# Nanobody substitutions against phosphoribosyl-AMP cyclohydrolase

A tryptophan on a strand marked this site on phosphoribosyl-AMP cyclohydrolase, with a helix and a polar loop nearby. Every statement about binding here rests on computed assessments of interfaces in predicted structures, not on measurement.

Target sequence: MDKTIDDIDFEKSGGLVPVIVQDANTKEVLTLAYSNRESLELAKKTRKSWFYSRSRNKLWMKGEESGNTQEIKEILVDCDSDAIIYLVEPSGPACHTGERVCFHNELK

Starting nanobody: QLQLVESGGGLVQAGGSMRLSCAASGSISGKYMGWHRQAPGKQRELVAAIIGGATIYDDSVKGRFTISRDNTKNTVYLQMNSLKVEDTAVYYCARGEYTPLNVDYWGQGTQVTVSS

Computed backbone of the complex, before any changes:
Amino acid sequence: MDKTIDDIDFEKSGGLVPVIVQDANTKEVLTLAYSNRESLELAKKTRKSWFYSRSRNKLWMKGEESGNTQEIKEILVDCDSDAIIYLVEPSGPACHTGERVCFHNELK
Amino acid sequence: QLQLVESGGGLVQAGGSMRLSCAASGSISGKYMGWHRQAPGKQRELVAAIIGGATIYDDSVKGRFTISRDNTKNTVYLQMNSLKVEDTAVYYCARGEYTPLNVDYWGQGTQVTVSS
């Protein structure tokens, strides 16, 4: 069943939904971030990964400073409409540390 | 108060190239700058934009169009290569604070017509 932005349950989590960013080709999980309605609208409009930062209280686009943007190929919505996947083609490292993915440390 | 003036539009044959310019009367540094277009009977749509140090392109123009800016001249450019008839539209320069959702200044538009 196709979904629209109006179907997304932002209210459940205080105006934000978790967004998994996944490489469209390798299927690796690149990072986890959060979006509000406006950042999701921007993601659709621009086909770039947009998020909302609670710590900075602002919208942001991945790669807006570095140029390492993420081109969205698909936006997937879970069954309960409370989580999202951006399937992306990255143009550089996903992690601010320079690593390809943010999930590169193991819990022991 | 800020004015945006587009130039460089006109008639071009399919497969040709054209460069649009947008001169701003004030600083464009740190702002959203974009090119939007409106074909007859269609909604105005984003074509290309600069947000910070990143560029954004609609899928239909990727690989053919290049947006750039010169902050010292307060000018934004759109280089259009391999033009197609479906690129025919009025092209508008836009400025906003951060995103294309909040454009605060539009240019007058410049017509681009691509003939077969």

Numbering runs sequentially along each chain, and residues belong to the nanobody unless marked as the target's. Initially, CDR2 lay against target T46, K48, W50, M61 and E64, CDR3 reached target L42, K45 and W50, and framework D59 and K62 formed salt bridges with target R47 and E71. Each candidate was made from, and compared with, the best design so far, called the parent.

Candidate 1. G53R replaced a CDR2 glycine whose backbone hydrogen-bonded to that of target E64. Predicted affinity was much higher, and this became the parent. R53 lay against target S66, Y32 met target W50, and I51 moved from target W50 and M61 to E64. The long side chain probably helped settle CDR2 against the polar loop.

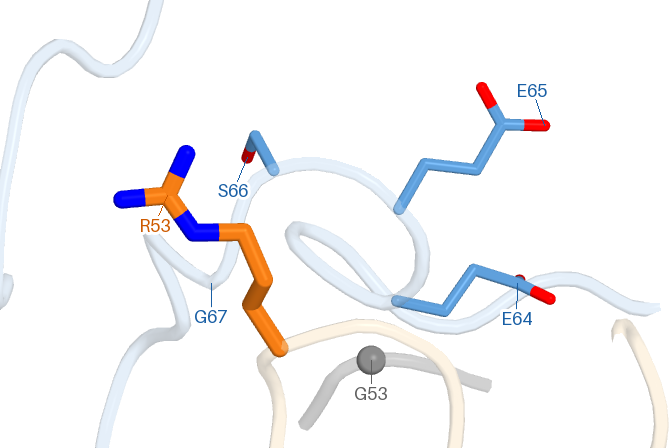
G53R, with the old residue in gray, the new in orange, and target E64, E65, S66 and G67 in blue. The close-ups each come from a single predicted structure, whose polar contacts are dashed; the text follows the consensus of the predictions, so the two can differ.

Candidate 2. I51V shortened a CDR2 residue resting on target E64, while Y98F removed a hydroxyl from a CDR3 residue grazing target W50 and K58. The pair was predicted to weaken binding and was dropped. V51 added target W50 and M61, but F98 had no stable partner, and Y32, R53 and A54 lost packing, which may have outweighed the gains.

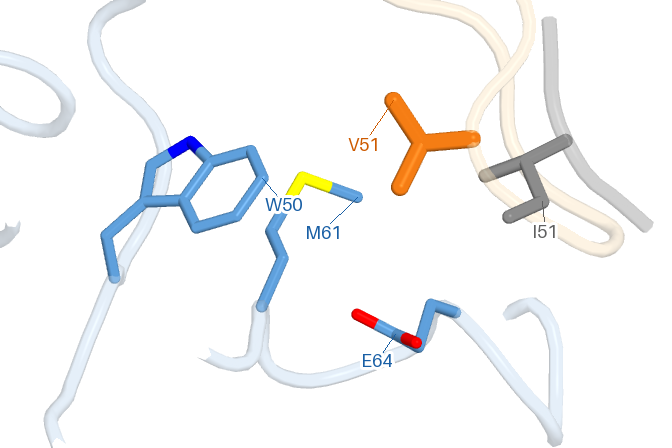
I51V beside target W50, M61 and E64.

Candidate 3. Y32F changed a CDR1 ring lying on target W50, and I56A trimmed a CDR2 side chain touching target T46, K48 and M61. Together they were predicted to improve binding, and both were kept. The nanobody shifted: A56 added target W50, F32 added target K58 and L59, and L46 and D58 engaged target K45. A smaller residue at 56 may have allowed closer seating, though neither substitution was tested alone.

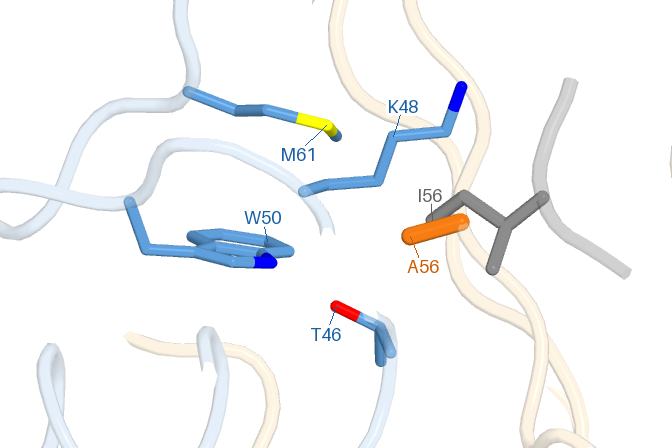
I56A among target T46, K48, W50 and M61.

Candidate 4. T99P and P100M altered CDR3, where T99 hydrogen-bonded to target E38 and touched target L59, and P100 rested on target L42 and W50. Predicted affinity was far lower, so the parent stayed. The model could not place this candidate reliably. Moving the proline may have distorted the loop, in addition to removing the threonine hydroxyl.

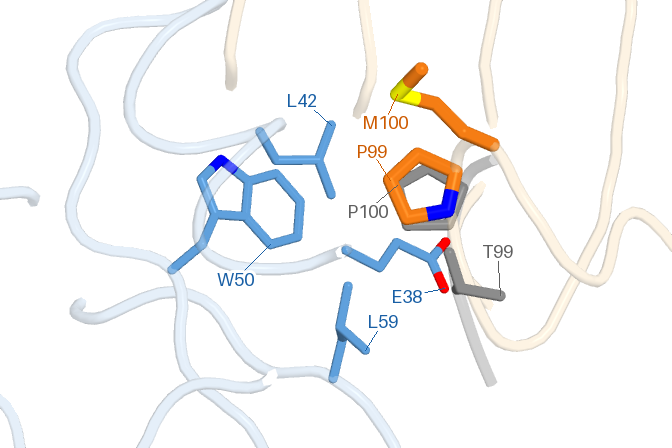
T99P and P100M overlaid on the parent's pose, near target E38, L42, W50 and L59.

Candidate 5. R53G and A56I restored two starting residues in CDR2. R53 had run along target E64, E65 and S66, and A56 had sat among target T46, K48, W50 and M61. The reversal was expected to hurt and was not kept. G53 made only backbone hydrogen bonds, I56 missed target W50, and F32 left target K58 and L59, suggesting that the earlier reseating was partly undone.

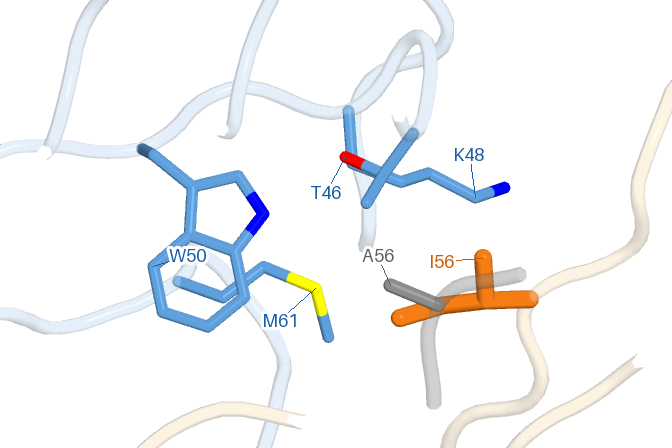
A56I with target T46, K48, W50 and M61.

Candidate 6. T55P changed a CDR2 residue that only brushed target K48, M61 and T69, and T99S changed the CDR3 partner of target E38 and L59. Predicted affinity was essentially unchanged, and the parent stood. P55 remained peripheral. S99 preserved the hydrogen bond to target E38 and the contact with target L59, so the threonine methyl seemed dispensable.

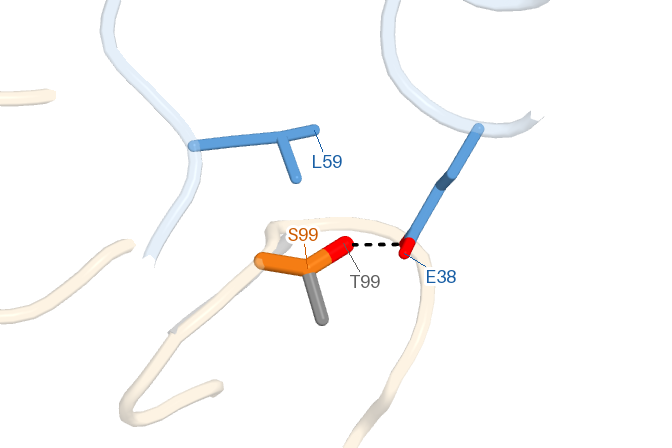
T99S next to target E38 and L59.

Candidate 7. R53G removed the side chain lying along target E65 and S66, and T55P again changed the residue skimming target K48, M61 and T69. This combination was predicted to impair binding severely and was discarded. G53 kept its backbone bond to target E64 but lost the packing, and A56 lost target K48 and M61. Since T55P was tolerated in candidate 6, losing arginine was the likelier cause.

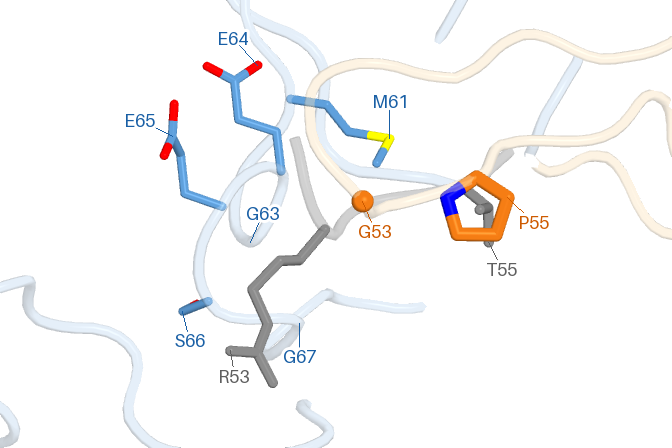
R53G and T55P near target M61 and the loop from G63 to G67.

Candidate 8. Y98R and T99S were paired in CDR3. Y98 had touched target K58 and shared a backbone hydrogen bond with target L59, while T99 contacted target E38 and L59. The substitutions were predicted to strengthen binding and were carried forward. Both hydrogen bonds survived, and R98 also reached target N57. T99S had brought no gain alongside T55P, which pointed to position 98 without isolating it.

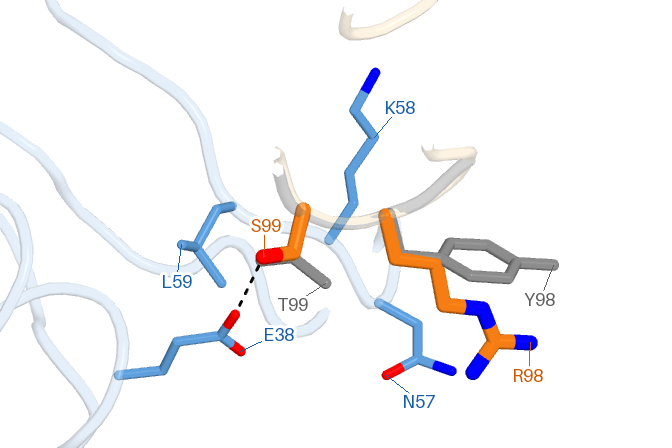
Y98R and T99S facing target E38, N57, K58 and L59.

Candidate 9. R53N shortened the CDR2 residue spanning target E64 to S66, and S99H enlarged the CDR3 residue beside target E38 and L59. A large drop in predicted affinity left the parent in place. N53 and H99 retained the hydrogen bonds, but packing on target E65 and S66 vanished, F32 left target L59, and L101 left target E38. Lost loop coverage, crowding at 99, or both could have been responsible.

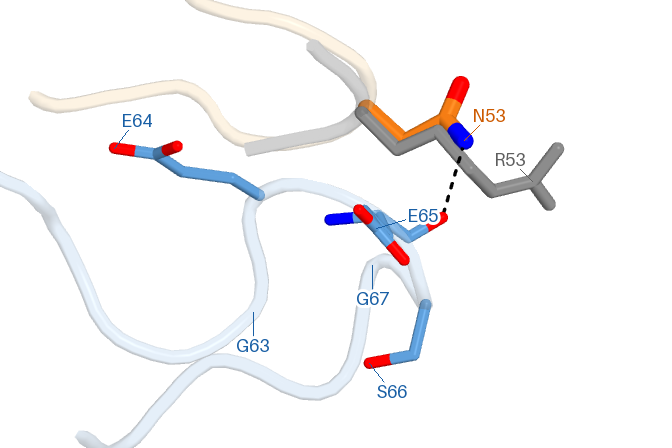
R53N along target G63 to G67.

Candidate 10. R98S cut back the CDR3 arginine touching target N57 and K58. It was expected neither to help nor to hurt, and R98 stayed. Serine lost target N57 but kept the target K58 contact and the backbone bond to target L59. The gain in candidate 8 may therefore have owed more to removing tyrosine than to adding arginine.

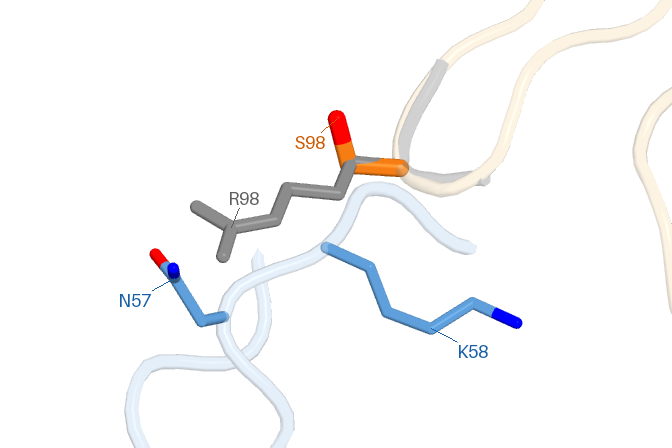
R98S beside target N57 and K58.

Candidate 11. I51L and R53I changed CDR2, where I51 touched target M61 and E64 and R53 followed target E64 to S66. The pair was predicted to weaken binding sharply and was set aside. L51 lost target M61. I53 covered target E65 to G67 but lost the hydrogen bond to the target E65 backbone. Nonpolar bulk may have suited this loop poorly, although the leucine could also have contributed.

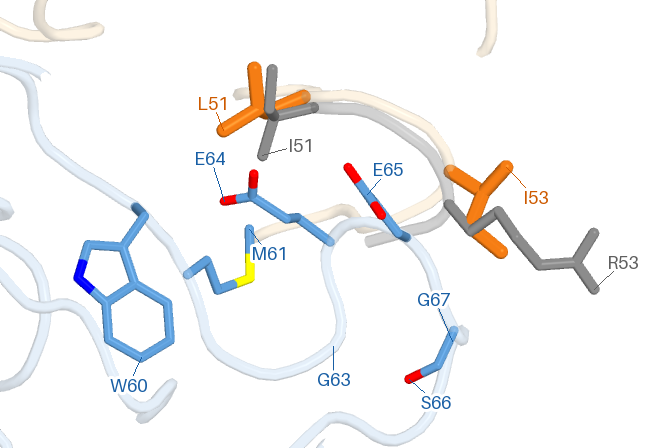
R53I and I51L with target W60, M61 and G63 to G67.

Candidate 12. A56V enlarged the CDR2 alanine nestled among target T46, K48, W50 and M61. Predicted affinity was much lower, and alanine was retained. V56 lost target K48, L46 and D58 lost contacts with target K45, and K62 lost its hydrogen bond to target T46. A side chain branching so near the backbone probably held the neighboring nanobody surface off the helix, as isoleucine may have done.

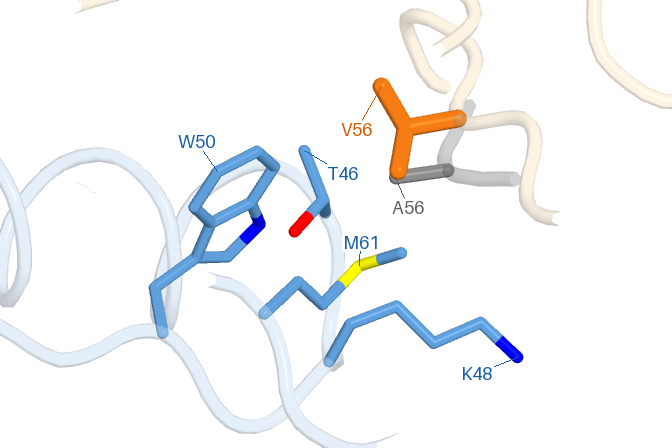
A56V amid target T46, K48, W50 and M61.

Candidate 13. D58S replaced the CDR2 aspartate that formed a salt bridge with target K45. Predicted binding hardly moved, and the parent was kept. S58 only grazed that lysine, and the L46 backbone bond to it also disappeared. The salt bridge apparently added little, as is common where water competes for surface charges.

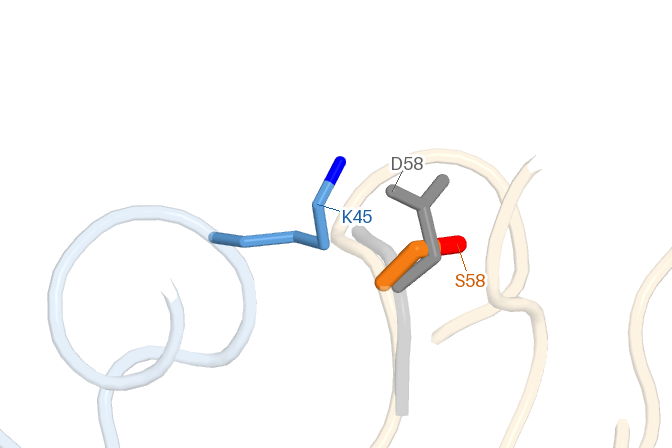
D58S opposite target K45.

Candidate 14. L101G removed a CDR3 side chain resting on target E38 and L42. With predicted affinity about level, the substitution was not adopted. G101 made a backbone hydrogen bond to target E38. Either this offset the lost packing or the leucine had contributed little.

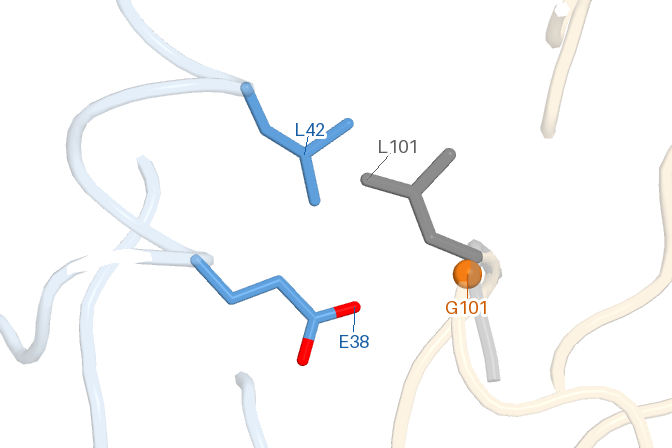
L101G near target E38 and L42.

Candidate 15. K31Y changed a CDR1 residue with no lasting target contact, and N102R changed a CDR3 residue just within reach of target E38. No appreciable effect on binding was predicted, and neither was kept. Y31 found no steady partner, while R102 formed a salt bridge with target E38. The cost of desolvating and ordering the arginine may have cancelled its benefit.

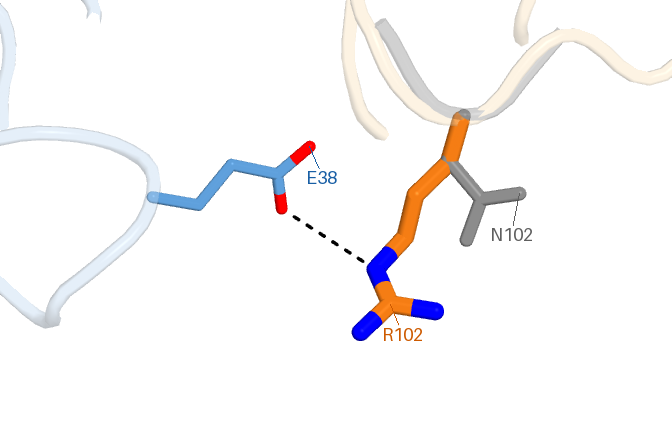
N102R beside target E38.

Candidate 16. S99F put an aromatic ring in place of the CDR3 serine that hydrogen-bonded to target E38 and touched target L59. It was expected to hurt greatly, and the parent remained. No dependable binding orientation emerged. Phenylalanine could not supply a side-chain hydrogen bond and was probably too bulky for the space.

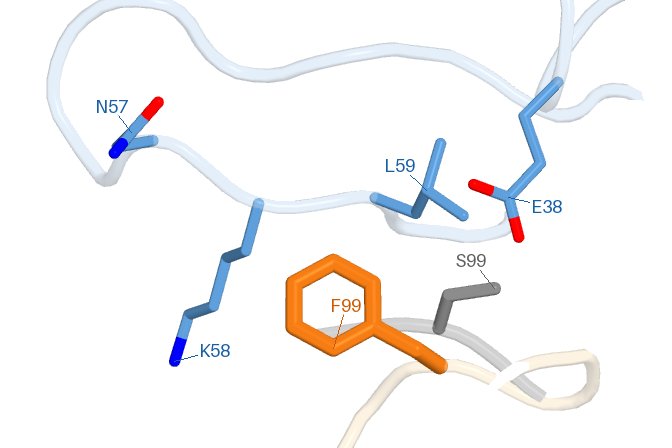
S99F with target E38, N57, K58 and L59.

The best design overall was candidate 8, carrying Y32F, G53R, I56A, Y98R and T99S. Its interface was modelled with confidence, and its predicted affinity was far higher than that of the starting nanobody.

Final sequence: QLQLVESGGGLVQAGGSMRLSCAASGSISGKFMGWHRQAPGKQRELVAAIIGRATAYDDSVKGRFTISRDNTKNTVYLQMNSLKVEDTAVYYCARGERSPLNVDYWGQGTQVTVSS

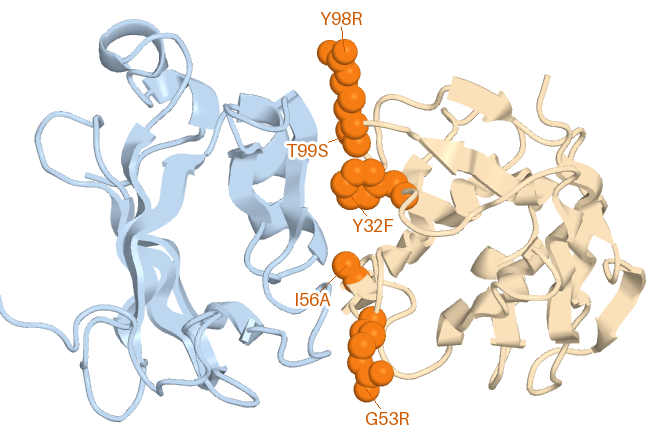
The whole final complex, with the target in pale blue, the nanobody in pale orange, and side chains that differ from the start as orange spheres.

The predictions favored a close-fitting CDR2. Alanine at 56 suited the patch formed by target T46, K48, W50 and M61, while arginine at 53 supplied both length and hydrogen bonding along target E64 to S66. I51, F32 and P100 added nonpolar packing around target M61, W50 and L42, although their individual contributions were never isolated. In CDR3, the favored arrangement was a small hydroxyl residue at 99 facing target E38, with arginine or serine at 98 keeping the backbone bond to target L59.

Positions 31, 58, 101 and 102 tolerated the changes tried, and salt bridges to target K45 or E38 made little predicted difference. The predictions argued against branched residues at 56, bulky rings at 99 and moving the CDR3 proline. They also disfavored replacing R53 or I51, though that evidence came from paired substitutions.